What a nanobody needs to hold the YhcH/YjgK/YiaL family protein from Mammaliicoccus

Target, the YhcH/YjgK/YiaL family protein from Mammaliicoccus: MIIDELKNIDLYKSVIPKEIYDDIKTNLNGTTNNEIIKNFIHYKTESEKPFEQHQKYIDLHIMIEGKEFIGMVGENSYIIEKAYEEQDDFSLGKPKNKDYLITPFNENQFVIFFQGEAHKVGWTNNDESNEVEKIVYKFE
Starting binder, a nanobody (each chain is numbered sequentially as shown): EVQLVESGGGQVETGGSLRLSCQASGSIDSLEQVAWFRQRPGKEREFVATINIKDDHTTYGSSVKGRFTISRDNAKSTVYLQMNSLKPEDTAVYYCYANRYITNSWGQGTQVTVSS

Computed backbone of the complex, before any changes:
């Protein structure tokens, strides 16, 4: 998992496809052609969220407005409860124990979840629920 | 890939109302969210409203909050945008947007023109 301020994105060019990096720099709020998977995401944070895991795509999240908490756990400490669905590239599960990474994810930050990194997003972690606007890129 | 077709655009006077429709080619229950965006003349496309399919949670852009309402009818595979108290600044092409994880789709757009 990588998490940093969006202003520091230039430090991560080696892990971000050029076409996605260029879109972030010059067209963040714009639409794209079929070559880039780019989702415009709006939701309200929730007190309970499942962990999800991806096998095919890396997720790059950019927090445009609002905040949430992220939970992250490695594959060896993760229990799959809903089997992997190739069509949507995800499985659902839970951590084996309560010792997992917790971090705030704030406005003007980005996070990268690599394949196999089980994570939960949209989580309040005992804060009040709030509105979130994110942009999510997916790449291999 | 889901196909989206907007309808219900047209010309209306300031203070008037319109209802836009976005019909999906498949079940809406398979989607994560359905949203409306608009593109005003000479401007970038901007967020208008969204509905999350699992819980019906709605979010609105600050310029339309209190005037516009998004809703859905699963039986018709349709999402609506009720636009009340329309202003000349609401003149735009309105686009339907939907996503589910790795797939997303845009409609062709429908023109809304609000006259003084």
């Amino acid at each position: 998992m990588i998490i940093d301020e969006l202003k520091n994105i230039d430090l991560y060019k080696s892990v971000i496809p050029k076409e996605i990096y260029d879109d972030i720099k010059t067209n963040l709020n714009g639409t794209t052609n079929n070559e880039i998977i780019k989702n415009f995401i709006h939701y309200k944070t929730e007190s309970e969220k499942p962990f999800e895991q991806h096998q095919k795509y890396i997720d790059l999240h950019i927090m445009i407005e609002g905040k949430e908490f992220i939970g992250m756990v490695g594959e060896n400490s993760y229990i799959i409860e809903k089997a992997y669905e190739e069509q949507d590239d995800f499985s659902l599960g839970k951590p084996k124990n309560k010792d997992y990474l917790i971090t705030p994810f704030n406005e003007n930050q980005f996070v990268i979840f690599f394949q196999g990194e089980a994570h939960k997003v949209g989580w309040t972690n005992n804060d009040e629920s709030n509105e979130v606007e994110k942009i999510v890129y997916k790449f291999e | 890939e889901v196909q989206l077709v907007e309808s219900g655009g047209g010309q209306v006077e300031t203070g008037g109302s319109l209802r836009l429709s976005c019909q999906a080619s498949g079940s809406i229950d398979s989607l994560e969210q359905v949203a409306w965006f608009r593109q005003r003349p000479g401007k970038e496309r901007e967020f208008v409203a969204t509905i999350n399919i699992k819980d019906d949670h709605t979010t609105y852009g600050s310029s339309v909050k209190g005037r516009f309402t998004i809703s859905r009818d699963n039986a018709k595979s349709t999402v609506y945008l009720q636009m009340n108290s329309l202003k000349p600044e609401d003149t735009a092409v309105y686009y339907c947007y939907a996503n589910r994880y790795i797939t997303n789709s845009w409609g062709q757009g429908t023109q809304v023109t609000v006259s003084s």

Every structure and every binding effect described here is a computed prediction; nothing has been measured in a laboratory.

1. The starting design is the current lead. What happens if a candidate takes T50Y in CDR2 together with R100Y in CDR3? Result: the pair is expected to hurt binding badly, and the lead stays as it is. In the lead, the binder's T50 rests against the target's H42, while R100 lies along the target's D88 and forms a salt bridge with it. With both tyrosines in place, the model finds no dependable placement for the binder, so there are no new contacts to interpret. Tyrosine is much bulkier than threonine and lacks arginine's positive charge, so crowding or the lost charge pairing may be to blame, but the two mutations cannot be separated.

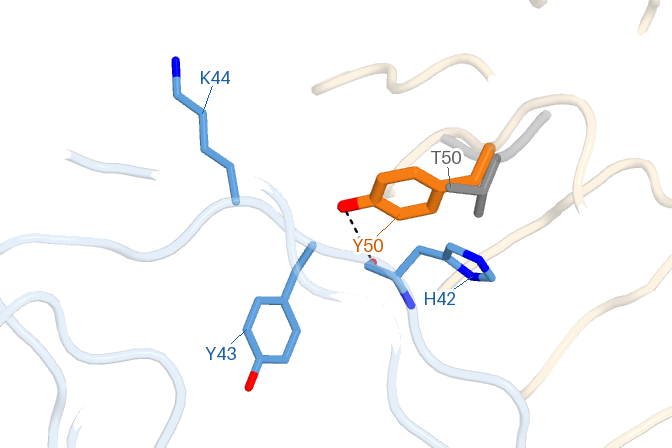
Close-up of T50Y near the target's H42, Y43 and K44, with the old side chain in gray, the new one in orange and the target's residues in blue. These views use one predicted model apiece and draw its polar contacts as dashes; the description keeps to bonds found in a majority of the models.

2. What if S30 in CDR1 and Y101 in CDR3 both become arginine, as S30R and Y101R? Result: this candidate is predicted to improve binding, and both mutations are carried forward. Y101 lies against the target's D88 and F90, and its backbone hydrogen-bonds to N39. R101 keeps all of that and adds a salt bridge with the target's E52. S30 has no lasting contact, and R30 only grazes Q87 and D88. The new pairing of opposite charges at E52 is a plausible source of the gain, though the mutations are not tested apart.

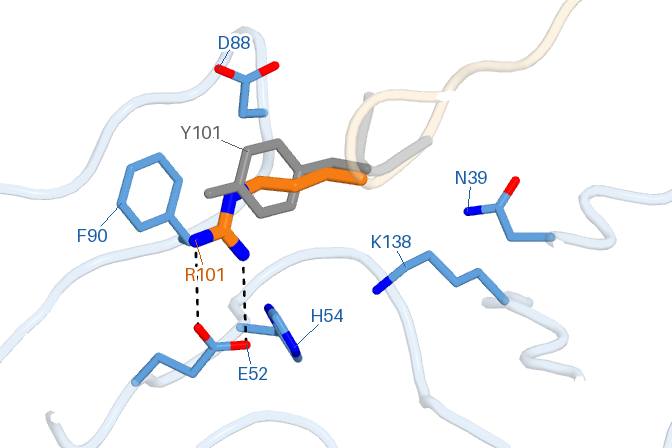
Close-up of Y101R, with the target's N39, E52, H54, D88, F90 and K138 drawn.

3. Does H57 in CDR2 matter, or can it shrink to serine, as H57S? Result: the change is predicted to improve binding, and S57 joins the lead. H57 touches the target's Y43 and K44 and hydrogen-bonds to E131; S57 makes no lasting contact of its own. Its neighbors rearrange, however. The binder's K65, a framework residue, gains a salt bridge with E131, and T59 now rests against E131 instead of hydrogen-bonding to it. N99 loses a hydrogen bond to the backbone of F40. Perhaps the smaller side chain leaves E131 free to pair with a fully charged lysine.

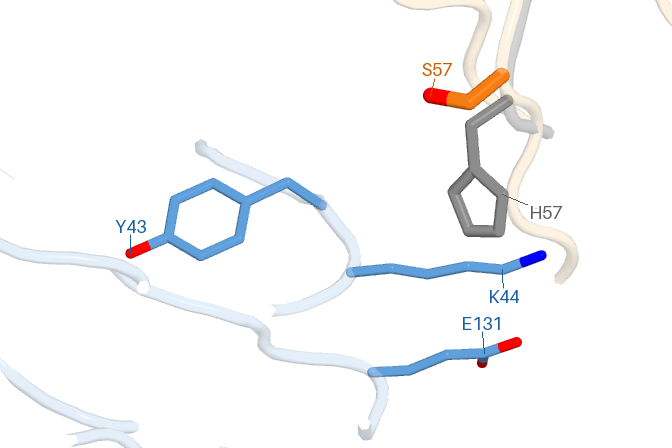
Close-up of H57S, with the target's Y43, K44 and E131 drawn.

4. How does the lead respond to T50Y in CDR2 combined with Y97Q in CDR3? Result: binding is expected to suffer greatly, and neither mutation is kept. Before the change, T50 rests against the target's H42, and the Y97 side chain both lies on F40 and hydrogen-bonds to that residue's backbone. Afterward the model again offers no trustworthy placement. Glutamine is polar but has no aromatic ring to set against F40, which may contribute; this candidate alone cannot say which mutation does the damage.

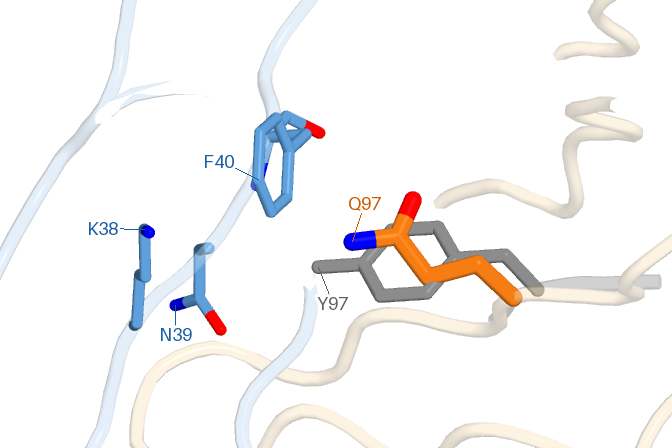
Close-up of Y97Q, with the target's K38, N39 and F40 drawn.

5. What does position 97 do when it changes alone, as Y97N? Result: this single mutation is predicted to impair binding severely, so Y97 stays. N97 has no lasting contact with the target, which means that both the packing against F40 and the hydrogen bond to its backbone are gone. The binder's I102 also loses its contact with D88, and D55 is no longer close to the equally negative E46. Asparagine is probably too small, and lacks the aromatic ring, to replace what tyrosine provides.

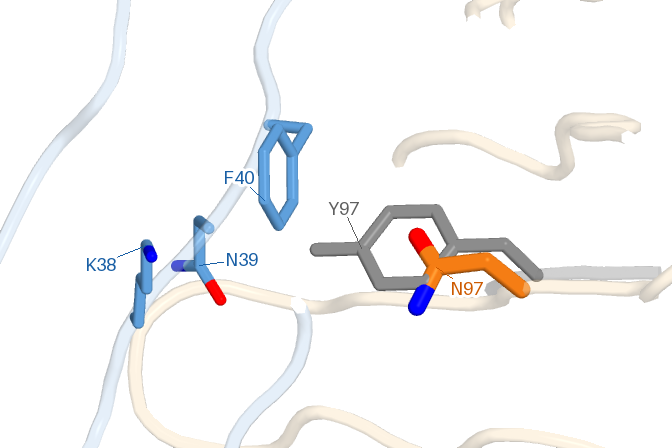
Close-up of Y97N, with the target's K38, N39 and F40 drawn.

6. Three milder swaps come together: N52Q and D55N in CDR2, and T103S in CDR3. Do they add up to anything? Result: yes, the trio is predicted to improve binding, and all three are carried forward. Q52 keeps the side-chain hydrogen bond that N52 makes to the backbone of the target's H42, and its longer side chain also reaches Y43. N55 grazes E46, where D55 had placed one negative charge near another. S103 touches N39 as lightly as T103 did. Elsewhere, T59 now meets K44, and R100 gains a backbone hydrogen bond to N39 while losing its packing against D88. Longer reach at 52 and less repulsion at 55 both fit the gain, but their shares are unknown.

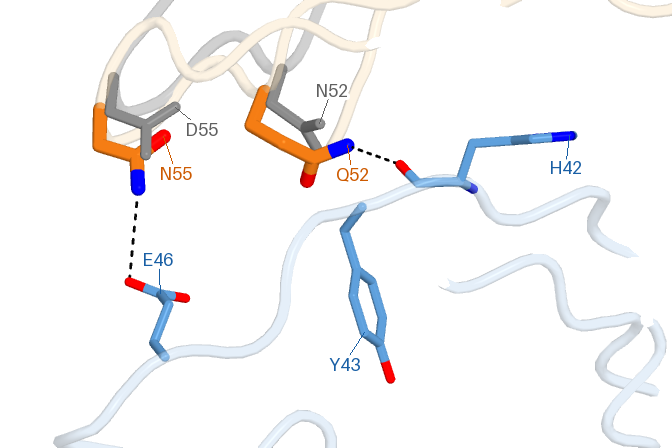
Close-up of N52Q and D55N, with the target's H42, Y43 and E46 drawn.

7. Can a small greasy residue serve at 97? This candidate pairs Y97V in CDR3 with T58S in CDR2. Result: it is expected to hurt binding badly, and the lead is unchanged. V97 has no lasting contact, so the hydrogen bond and packing at F40 both vanish. S58 only grazes the target's K44, where T58 makes a backbone hydrogen bond. R100 and R101 each lose their backbone hydrogen bond to N39. New touches by Q33 on I41 and R100 on Q87, plus a hydrogen bond from N99 to N39, do not make up for this. Valine can neither hydrogen-bond through its side chain nor offer a ring, a likely part of the loss.

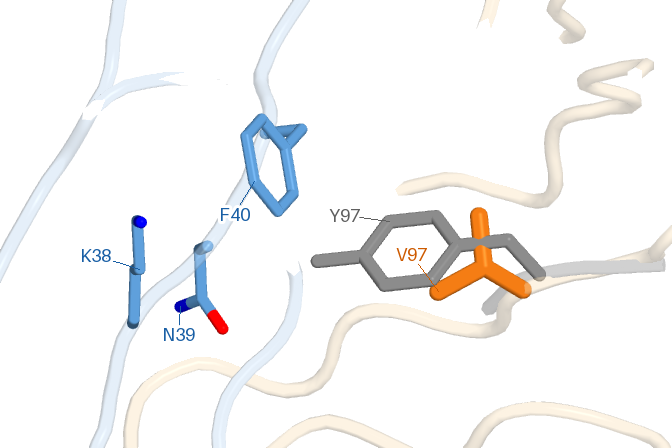
Close-up of Y97V, with the target's K38, N39 and F40 drawn.

8. What if more positive charge is added, with N55K in CDR2 and I102R in CDR3? Result: a large loss in binding is predicted, and both mutations are dropped. K55 does form a salt bridge with the target's E46, but the binder's K54 loses the one it had there. I102 lies against Y57, D88 and K138; R102 keeps Y57 and D88, adds Q87 and a hydrogen bond to its backbone, but gives up K138 and sits near the positive K56. T59 also loses its contact with K44. Repulsion between R102 and K56 may be part of the trouble, though the mutations are not separated.

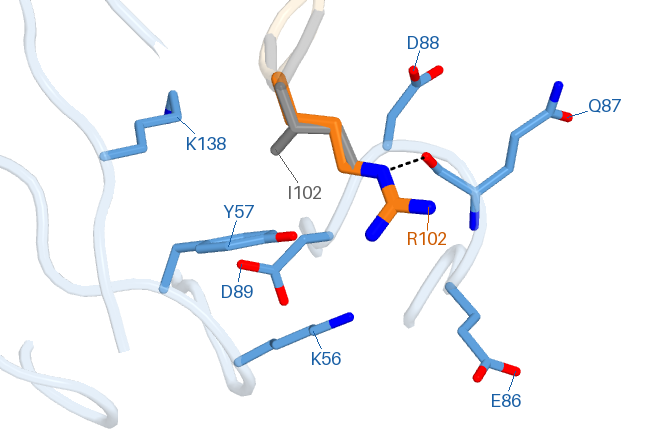
Close-up of I102R, with the target's K56, Y57, E86, Q87, D88, D89 and K138 drawn.

9. Would a larger greasy side chain do better at 97, as Y97I in CDR3? Result: binding is again predicted to be impaired severely, and Y97 remains. I97 makes no lasting contact, so everything Y97 does at the target's F40 disappears. The binder's N99 picks up a hydrogen bond to N39, but R101 loses its backbone hydrogen bond to that same residue. Isoleucine brings bulk without a ring or a polar group, which seems not to be enough.

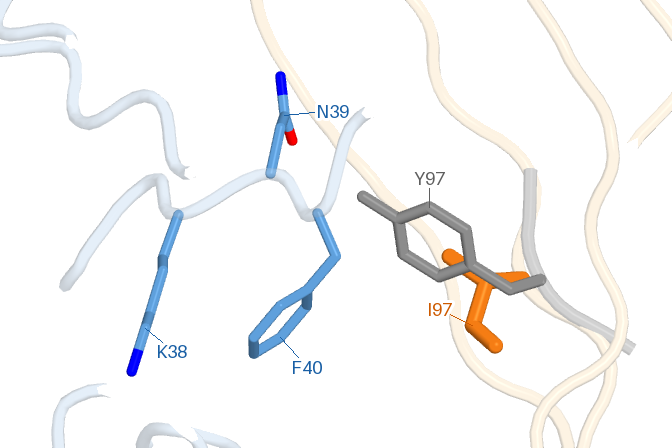
Close-up of Y97I, with the target's K38, N39 and F40 drawn.

10. What follows from S57D and T59Y in CDR2 with R100K in CDR3? Result: the combination is expected to hurt binding greatly, and none of it is kept. Y59 actually gains contacts, touching the target's Y43, K44 and E131 and hydrogen-bonding to the backbone of K44. K100 keeps the salt bridge with D88 but not the backbone hydrogen bond to N39, and D57 has no lasting contact. Meanwhile Q52 loses Y43, and T58 loses its backbone hydrogen bond to K44. The bulky Y59 may displace these neighbors, but the contacts do not fully explain so large a drop.

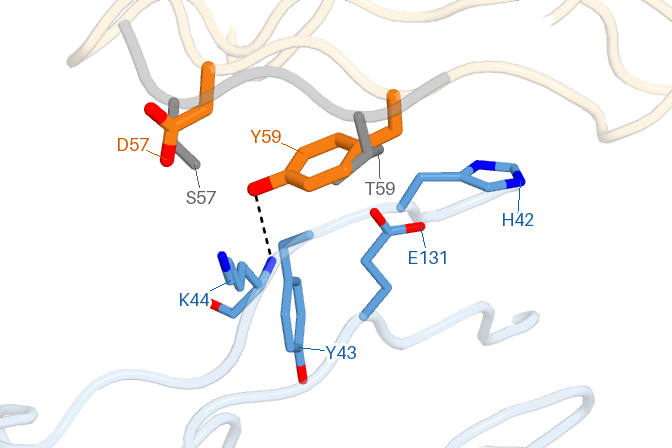
Close-up of T59Y and S57D, with the target's H42, Y43, K44 and E131 drawn.

11. Leucine is flexible and greasy. Can it stand in for tyrosine, as Y97L in CDR3? Result: no, a large loss is predicted, and the lead holds. L97 merely grazes the target's F40 and cannot make the side-chain hydrogen bond to its backbone. Q52 also loses Y43, T59 loses K44, and R100 loses its backbone hydrogen bond to N39. The likely lesson is that greasiness alone does not replace a ring that carries a polar group.

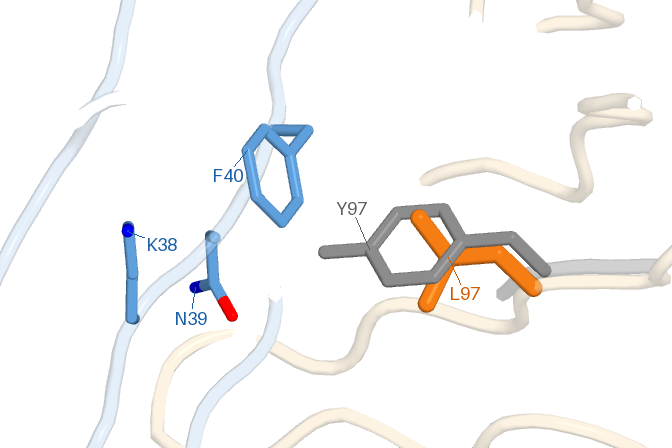
Close-up of Y97L, with the target's K38, N39 and F40 drawn.

12. How much depends on the arginine at 101? The candidate is R101H in CDR3. Result: the mutation is expected to make almost no difference, and the lead keeps R101. H101 retains the backbone hydrogen bond to the target's N39 and the packing on D88 and F90, but not the salt bridge with E52. R100 shifts as well: it gains a salt bridge with E85 and packing on D88, sits near the positive K82, and loses its backbone hydrogen bond to N39. The new charge pairing at E85 may offset the one lost at E52.

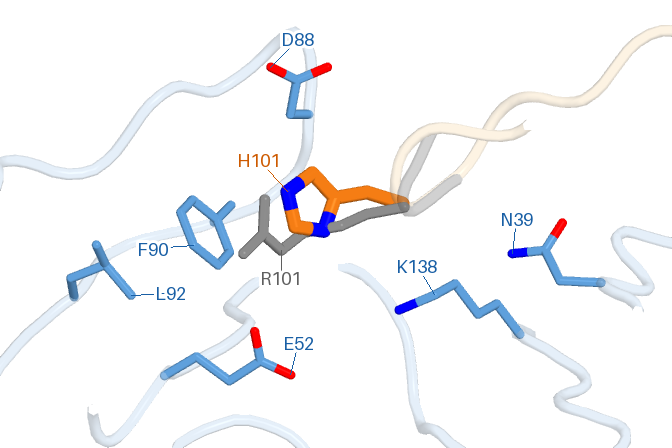
Close-up of R101H, with the target's N39, E52, D88, F90, L92 and K138 drawn.

13. What if Q52R and T58W in CDR2 arrive with R100N in CDR3? Result: this candidate is predicted to impair binding severely, and the lead is unchanged. R52 matches Q52, with the same hydrogen bond to the backbone of the target's H42 and the same touch on Y43. W58 only grazes K44, so the backbone hydrogen bond there is lost. N100 keeps its backbone hydrogen bond to N39 but not the salt bridge with D88. K54 loses its salt bridge with E46, and I102 loses K138. Tryptophan's size may disturb CDR2, though no single mutation can be blamed.

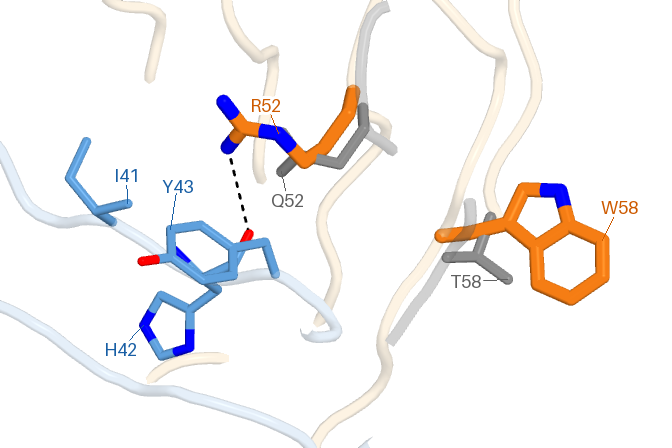
Close-up of Q52R and T58W, with the target's I41, H42 and Y43 drawn.

14. Is the charge at 100 needed at all? R100S in CDR3 removes it. Result: binding is expected to stay about the same, and R100 is retained. S100 keeps the backbone hydrogen bond to the target's N39 and loses only the salt bridge with D88. R101 gains a backbone hydrogen bond to K138, while I102 loses its packing there. The D88 salt bridge probably contributes little overall, or its loss is balanced by these shifts.

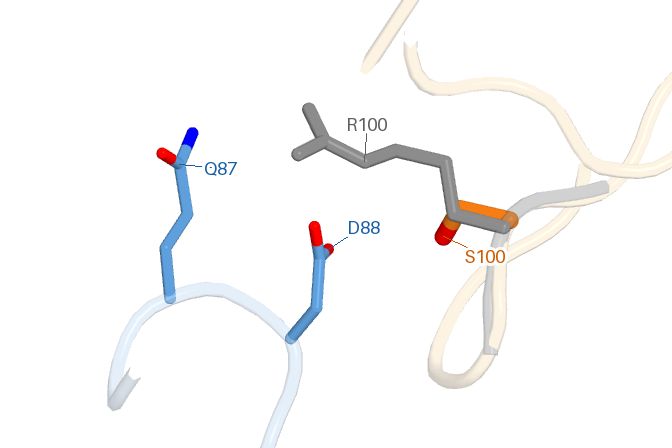
Close-up of R100S, with the target's Q87 and D88 drawn.

15. Finally, three trims together: Q33N in CDR1, T59S in CDR2 and S103G in CDR3. Result: the set is predicted to impair binding, and none is adopted. Q33 hydrogen-bonds through its side chain to the backbone of the target's F40; N33 only grazes H42. S59 hydrogen-bonds to E131 but no longer rests against K44 and E131. G103 still does no more than graze the target. Q52 loses both its contacts, at H42 and Y43, and K54 loses its salt bridge with E46. Asparagine's shorter side chain may fall short of F40, but the three mutations share the result.

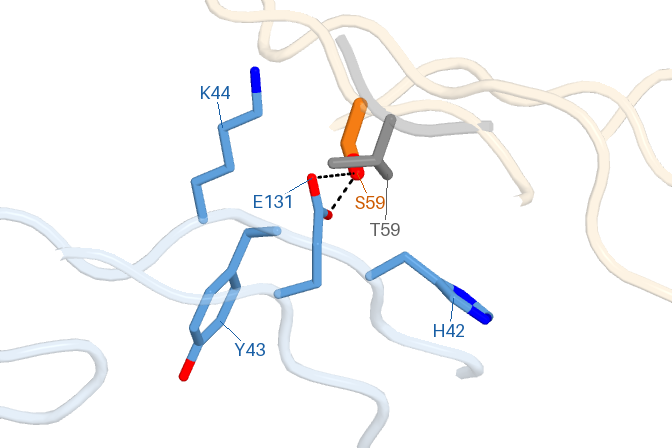
Close-up of T59S, with the target's H42, Y43, K44 and E131 drawn.

The overall best is therefore the lead set by N52Q, D55N and T103S, on top of S30R, Y101R and H57S. It is predicted to bind far better than the starting design.

Final binder: EVQLVESGGGQVETGGSLRLSCQASGSIDRLEQVAWFRQRPGKEREFVATIQIKNDSTTYGSSVKGRFTISRDNAKSTVYLQMNSLKPEDTAVYYCYANRRISNSWGQGTQVTVSS

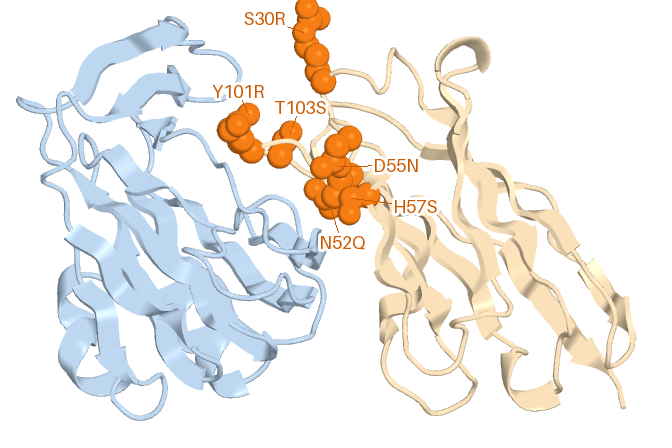
The whole final complex, with the target in pale blue, the binder in pale orange and the side chains that differ from the start as orange spheres.

What this target wants from a binder

The predictions favor, above all, a tyrosine at binder position 97, set against the target's F40 and hydrogen-bonded to its backbone. Asparagine, isoleucine and leucine each fail there alone, and glutamine and valine fail in company, so neither polarity nor greasiness by itself seems sufficient.

Along the target's stretch from F40 to K44, CDR2 appears to want side chains that reach without crowding. Glutamine at 52 suits H42 and Y43, and a small serine at 57 is favored over histidine. Threonine at 50, 58 and 59 is the safer choice: every candidate that changes one of them is predicted to be worse, although always alongside other mutations. Glutamine at 33 likewise looks worth keeping, with the same doubt.

Charge needs placing with care. The target's acidic E46, E52 and E131 can pair with the binder's K54, R101 and K65, and an aspartate at 55, near E46, is best avoided. Yet these pairings are not all essential: histidine at 101 and serine at 100 are each expected to do about as well as arginine. At 102, isoleucine sits well against Y57, D88 and K138, while an arginine there comes close to the positive K56 and appears only in a candidate that does much worse.